A binder for this site on the PB1 domain of rat Next to BRCA1 gene 1 protein has to satisfy two kinds of chemistry at once. A target helix exposes methionine and valine side chains, while acidic and other polar groups lie around them. Covering the nonpolar patch therefore risks stripping water from neighbours that then need new hydrogen-bond partners.

Target sequence: QVTLNVTFKNETQSFLVSDPENTTWADVEAMVKVSFDLNTIQIKYLDEENEEISINSQGEYEEALKMANIKQGNQLQMQVHEG

Starting design, a helical minibinder of 94 residues: SEEAERRLKELSIEGVKMILEAIEEGDADAYYAKMMDFHEILRNSFPKAKERNRELLKELFQLLVELYMALKYDRSKIPEIRKRAEALLKKIKQ

Folding the sequences together gives this model.
């Protein structure tokens, strides 16, 4: 399982993803849009050096999950930008 | 305005009722369509009322998405979501 800590404009919401290996990026993106009441978004995660890396595909999401598992205790820090 | 507050309250109640109905139906795909339509209705409606009721709507939006994820990926979460939805409905109606 993984906790997604998602921040938009200084508001952070946490989402527990019970089955991250089977959860699609499309569903995660929809979840973020609805939770923050947004339409067009860009999502980035913070790597171990706190640099933002864009997630634009299932593959990039899977890389973020791998990093969270190995390096961040099954936590993924995500930033949401509107636009 | 009092009318915007009233309408937001009505929509919030409808949202919670939609959650409770979807739990009984158990169809993630049908629910997803309803969830996205509901979100579109609220997205640009009543901005000042939404800001005044931000914490309540945050819980509602969280329940909406948690139900979809539970229906599709982890149905063991549904009893807790039902309890939270029932509590939220009571809170809205007070």
């Amino acid at each position: 399982q993984v906790t997604l800590n998602v921040t938009f404009k200084n508001e952070t919401q946490s989402f527990l993803v019970s089955d991250p290996e089977n959860t699609t990026w499309a569903d995660v993106e929809a979840m973020v849009k609805v939770s923050f009441d947004l339409n067009t978004i860009q999502i980035k995660y913070l790597d171990e050096e706190n640099e933002e890396i864009s997630i634009n595909s299932q593959g990039e999401y899977e890389e973020a999950l791998k990093m969270a598992n190995i390096k961040q205790g099954n936590q993924l820090q995500m930033q949401v930008h509107e636009g | 305005s009092e009318e915007a507050e009233r309408r937001l309250k009505e929509l919030s109640i409808e949202g919670v009722k939609m959650i409770l109905e979807a739990i009984e139906e158990g169809d993630a795909d049908a629910y997803y369509a309803k969830m996205m339509d509901f979100h579109e209705i609220l997205r640009n409606s009543f901005p000042k009322a939404k800001e005044r009721n931000r914490e309540l709507l945050k819980e509602l939006f969280q329940l909406l998405v948690e139900l979809y994820m539970a229906l599709k990926y982890d149905r063991s979460k549904i009893p807790e979501i039902r309890k939270r939805a029932e509590a939220l409905l009571k809170k809205i109606k007070q």

Each mutant is made from the best design so far and compared with it. All structures and outcomes described here are computed predictions, untested by experiment.

## Mutant 1: D74L

The replacement D74L, in the loop between binder helices 3 and 4, is predicted to destabilize the complex. The aspartate rests against target S18 and hydrogen bonds to it, whereas the leucine mutant cannot be placed reliably on the target. A leucine side chain cannot accept that bond, which may explain the loss.

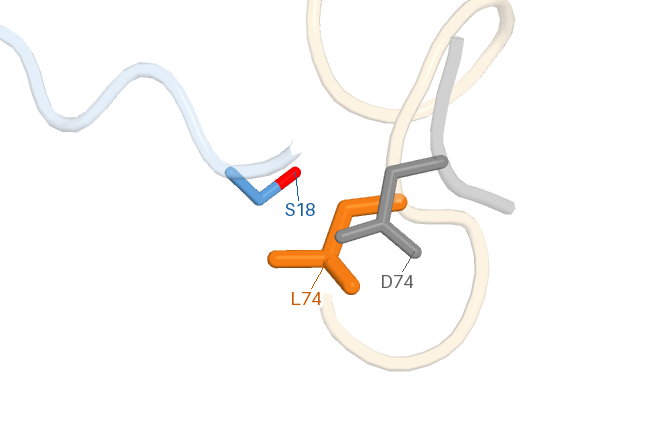
D74L near target S18, with the old side chain in gray, the new one in orange and the target in blue. Each close-up shows one of several predicted models, with close polar atoms joined by dashes; the discussion ignores those that don't recur across predictions.

## Mutant 2: Y68F and K77A

Together, Y68F in helix 3 and K77A in helix 4 are predicted to be neutral, and the pair is not kept. F68 still lies against target D27 without the tyrosine's hydrogen bond, and A77 gives up the bonds to target S18 and the L16 backbone. Binder K72 gains packing against D27. Either the lost bonds contribute little or the changes offset one another.

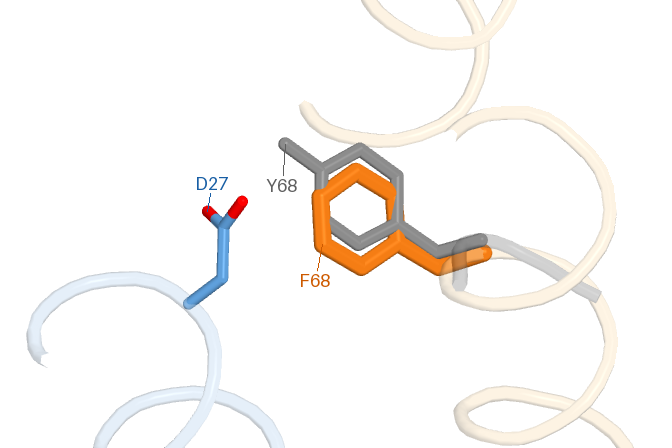
Y68F beside target D27.

## Mutant 3: E14K

For E14K, in binder helix 1, the predicted effect is neutral. Neither side chain makes a lasting contact with the target, which probably explains why even a charge reversal goes unnoticed. E14 stays.

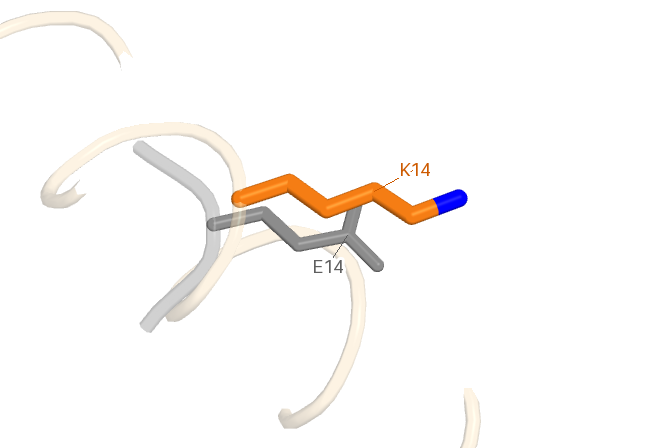
E14K, with no target residue close enough to be drawn.

## Mutant 4: Q62R

Q62R, in helix 3, is predicted to stabilize the complex greatly. The glutamine only grazes target Q13, but arginine hydrogen bonds to Q13 and the S14 backbone and lies against F15. Its greater length and its guanidinium donors appear to bring this target strand within reach. The mutant becomes the best design so far.

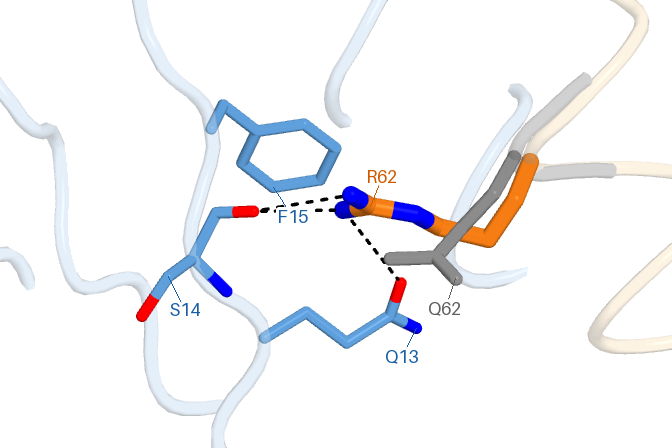
Q62R with target Q13, S14 and F15.

## Mutant 5: Y73K

The helix 3 replacement Y73K is predicted to be strongly deleterious. Tyrosine fits against target N22, T23 and D27 and hydrogen bonds to D27 and the T24 backbone. With lysine, no dependable binding arrangement emerges. A positive charge near D27 seems a poor substitute for a rigid ring bearing a hydroxyl.

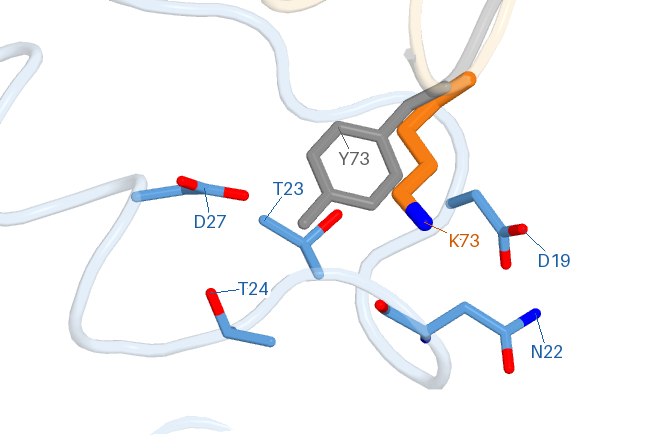
Y73K laid onto the earlier design's pose, with target D19, N22, T23, T24 and D27.

## Mutant 6: K72R

K72R, also in helix 3, is predicted to leave the stability of the complex about the same. Lysine and arginine each form a salt bridge with target D27, so the larger cation appears to add nothing. K72 is retained.

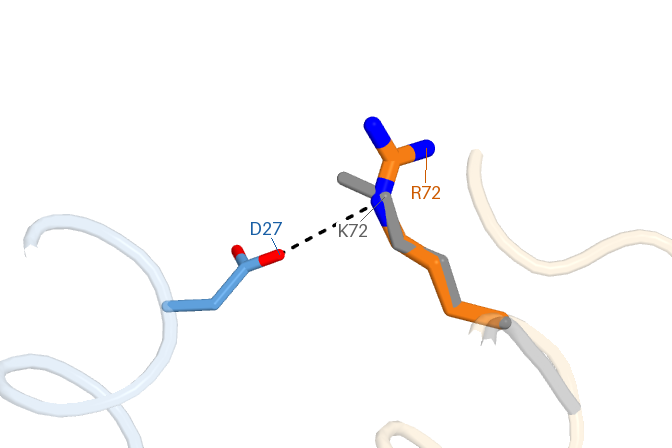
K72R beside target D27.

## Mutant 7: Y73W

The predicted effect of Y73W is strongly negative. The tyrosine's fit against the target's N22 to T24 loop and D27 gives way to an uncertain placement of the binder. Tryptophan is bulkier and has no hydroxyl, which suggests that aromatic character alone is insufficient here.

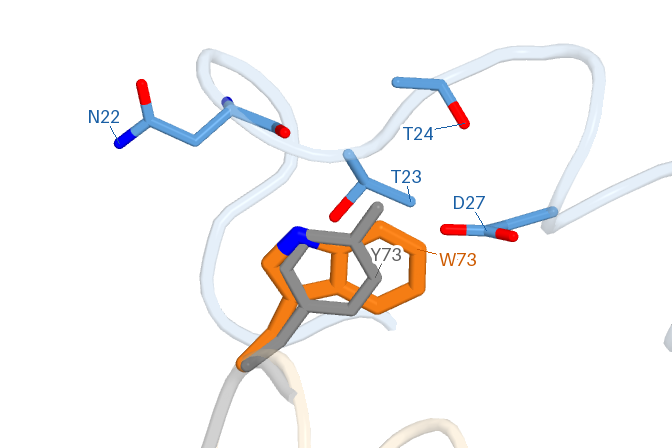
Y73W superposed on the earlier design's pose, with target N22, T23, T24 and D27.

## Mutant 8: M69H

M69H, in helix 3, is predicted to destabilize the complex severely. The binder's methionine lies against target M31, while the histidine mutant has no well-defined position on the target. A flexible, nonpolar chain can probably mould itself to M31 in a way that a rigid, more polar imidazole cannot.

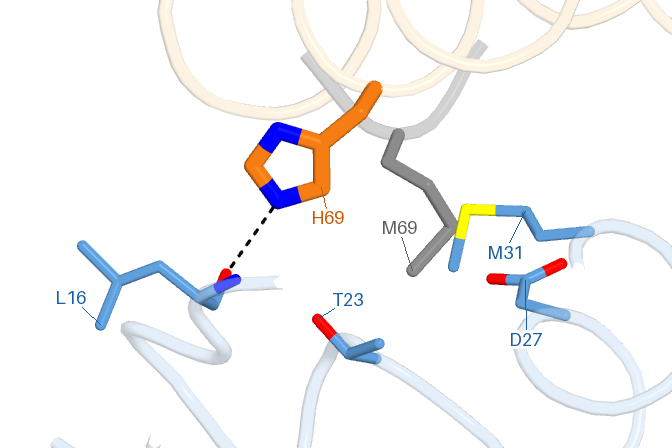
M69H with target L16, T23, D27 and M31.

## Mutant 9: V65Y and M69N

Combining V65Y and M69N in helix 3 is predicted to be highly deleterious. V65 covers target M31 and V34, with M69 also meeting M31, but the mutant yields no trustworthy model of the complex. Tyrosine may crowd the patch, and asparagine may be too short and polar for it. Their contributions cannot be separated.

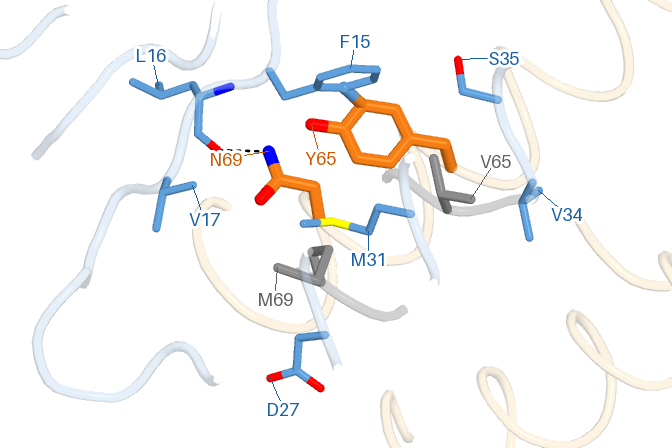
V65Y and M69N among target residues including M31, V34 and S35.

## Mutant 10: K77R

K77R, in helix 4, is predicted to be neutral and is not adopted. Lysine hydrogen bonds to target S18 and the L16 backbone, whereas arginine only brushes these residues. Binder Y73 also loses its contact with target N22. These interactions seem to matter little to the outcome.

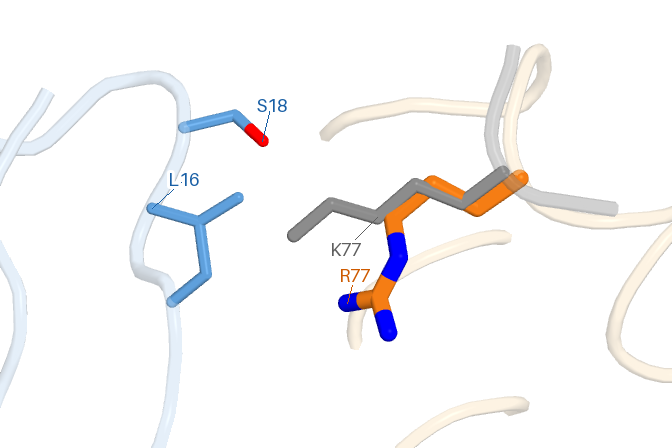
K77R near target L16 and S18.

## Mutant 11: H39I and Y73S

H39I in helix 2, paired with Y73S in helix 3, has a strongly negative predicted effect. I39 still touches target V34 but lacks the histidine's packing and hydrogen bond with D37. S73 exchanges all of the tyrosine's contacts for a bond to the target L16 backbone.

The binder also shifts. Its Y32 and M35 meet target M31 and its R62 settles against Q13, while its R43, K50 and F61 lose their interactions with target N39, D37 and S35, respectively. The other mutants at position 73 make the missing tyrosine a plausible cause, although H39I may contribute.

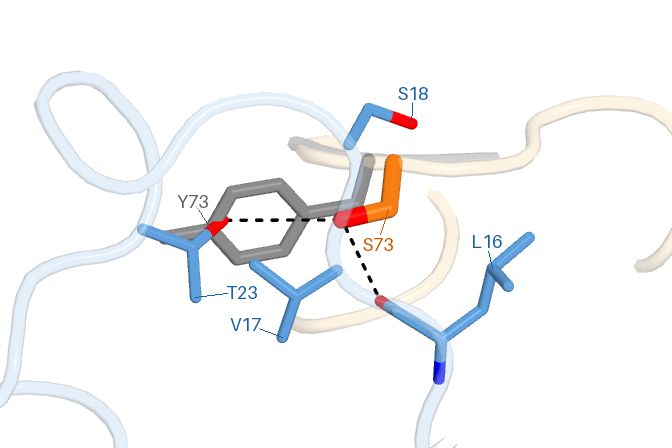
Y73S with the old binder laid onto the new pose, near target L16, V17, S18 and T23.

## Mutant 12: K77M

With K77M, the predicted stability is essentially unchanged. Methionine makes only glancing contact with target L16 and S18, in place of the lysine's hydrogen bonds. Neither the charge nor those bonds appear necessary, but without a gain K77 remains.

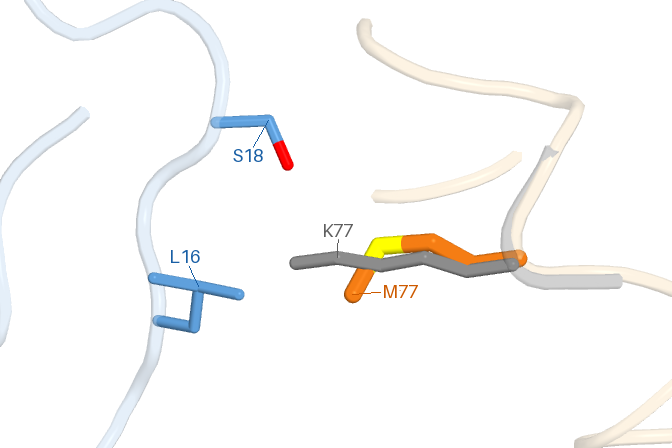
K77M near target L16 and S18.

## Mutant 13: K58R

The predicted effect of K58R, in helix 3, is neutral. Arginine preserves the salt bridge with target E11 but not the lysine's packing against E11 and Q13. Either cation seems to serve, and K58 is kept.

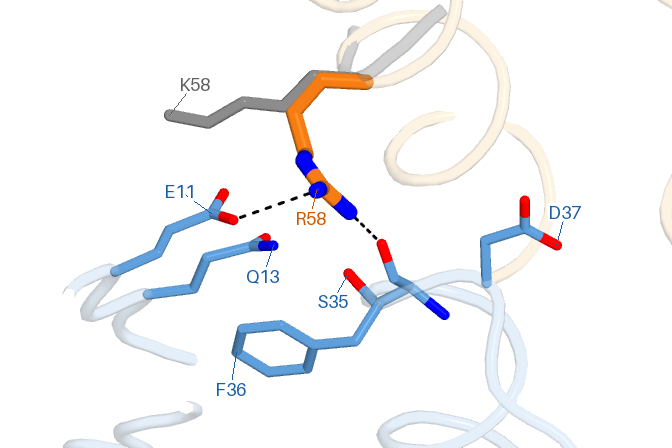
K58R with target E11, Q13, S35, F36 and D37.

## Mutant 14: K72H

K72H is predicted to destabilize the complex greatly. The lysine's salt bridge with target D27 disappears, and histidine scarcely reaches that residue. Histidine is shorter and mostly uncharged at neutral pH. Since arginine is tolerated, the position appears to need a long, positively charged side chain.

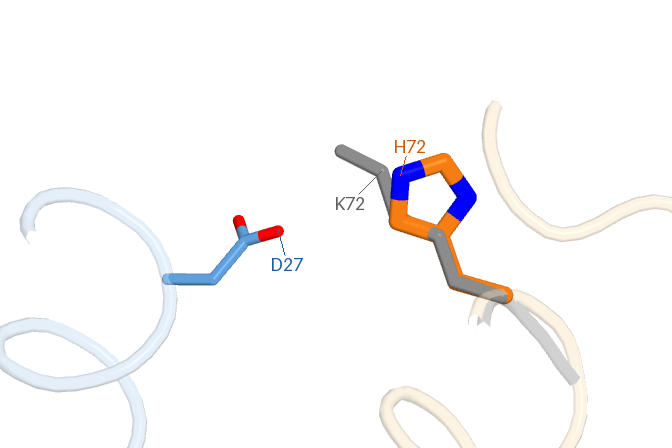
K72H beside target D27.

## Mutant 15: R43Y

R43Y, in helix 2, is predicted to be beneficial. Arginine rests only on target N39, whereas tyrosine lies along D37, L38 and N39 and hydrogen bonds to E82. Elsewhere, binder V65 gains contact with target S35, and binder Y73 loses contact with N22. The ring probably offers the target loop a broader surface while positioning its hydroxyl for the carboxylate. This mutant, which also carries R62, is now the best design so far.

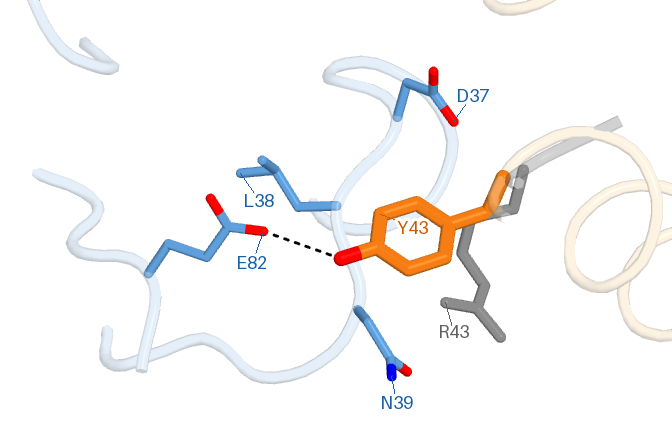
R43Y with target D37, L38, N39 and E82.

## Mutant 16: V65A and Y68F

The helix 3 pair V65A and Y68F has a positive predicted effect, and both replacements are carried forward. Alanine maintains the valine's contacts with target M31, V34 and S35, and F68 stays against D27 without a hydrogen bond. Binder M35 now meets target V34, and binder M69 and K72 pack against D27, although K77 loses its bond to target S18.

Smaller side chains may let the helices settle closer together. Neither replacement is tested alone, however, and the earlier neutral result for Y68F includes K77A, so the gain belongs to the pair.

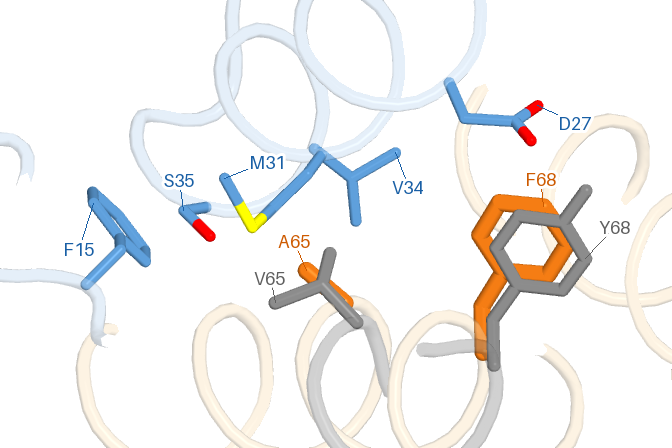
V65A and Y68F with target F15, D27, M31, V34 and S35.

## Mutant 17: K50H and M69R

Introducing K50H and M69R, both in helix 3, is predicted to be strongly deleterious. Beforehand, K50 forms a salt bridge with target D37 and M69 lies against D27 and M31. Afterwards, the binder's position cannot be established. Histidine may forfeit the ion pair, and arginine may force a charge against the nonpolar patch. Either or both could be responsible, and neither is kept.

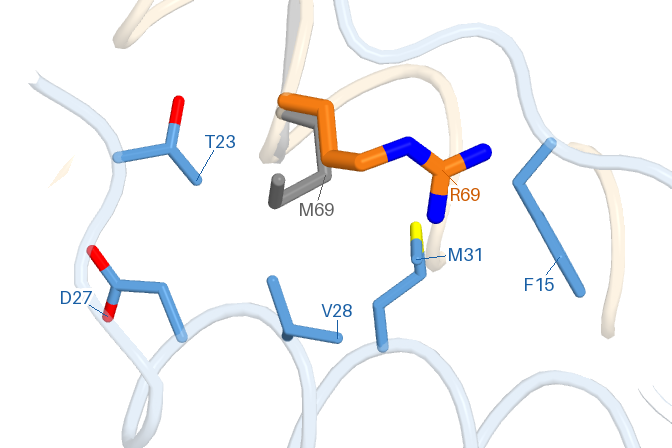
M69R laid onto the earlier design's pose, with target F15, T23, D27, V28 and M31.

## The resulting interface

The best design overall is mutant 16, which carries R43Y, Q62R, V65A and Y68F. Its interface is modelled with confidence, and its complex is predicted to be far more stable than that of the starting design.

Final sequence: SEEAERRLKELSIEGVKMILEAIEEGDADAYYAKMMDFHEILYNSFPKAKERNRELLKELFRLLAELFMALKYDRSKIPEIRKRAEALLKKIKQ

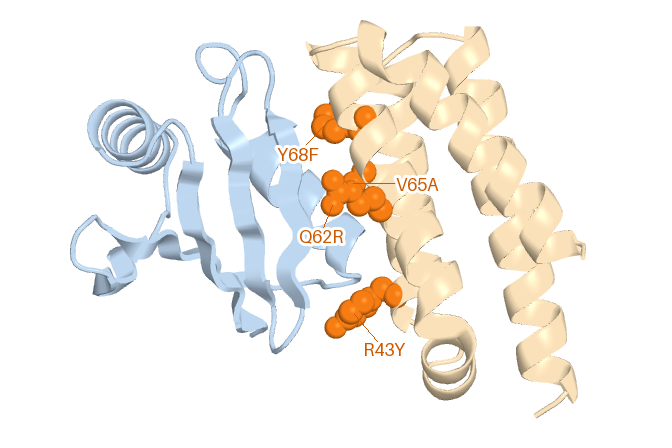
The final complex, with the target in pale blue, the binder in pale orange and the side chains that differ from the start as orange spheres.

Over the target helix, the predictions favor nonpolar side chains of modest size: methionine at binder position 69 against M31, and alanine at 65 against M31, V34 and S35, in combination with phenylalanine at 68. Binder M35 and L64 add cover on target V34, and Y32 and F61 flank the patch, though these four positions are untested.

Around the patch, the predictions favor side chains that both pack and make polar bonds. Binder position 62 suits arginine, reaching the target strand from Q13 to F15. Position 43 suits tyrosine, spanning the target's D37 to N39 loop and bonding to E82. Target D27 is best served by tyrosine at 73 and lysine or arginine at 72, and target S18 by aspartate rather than leucine at 74. Binder H39 and K50 engage target D37, but their individual importance is unresolved. Positions 14, 58 and 77 tolerate the replacements tried.

The predictions disfavor giving up the tyrosine at 73, putting histidine at 72 and introducing polar side chains at 69. Bulk at 65 also warrants caution, although that evidence comes only from a double mutant.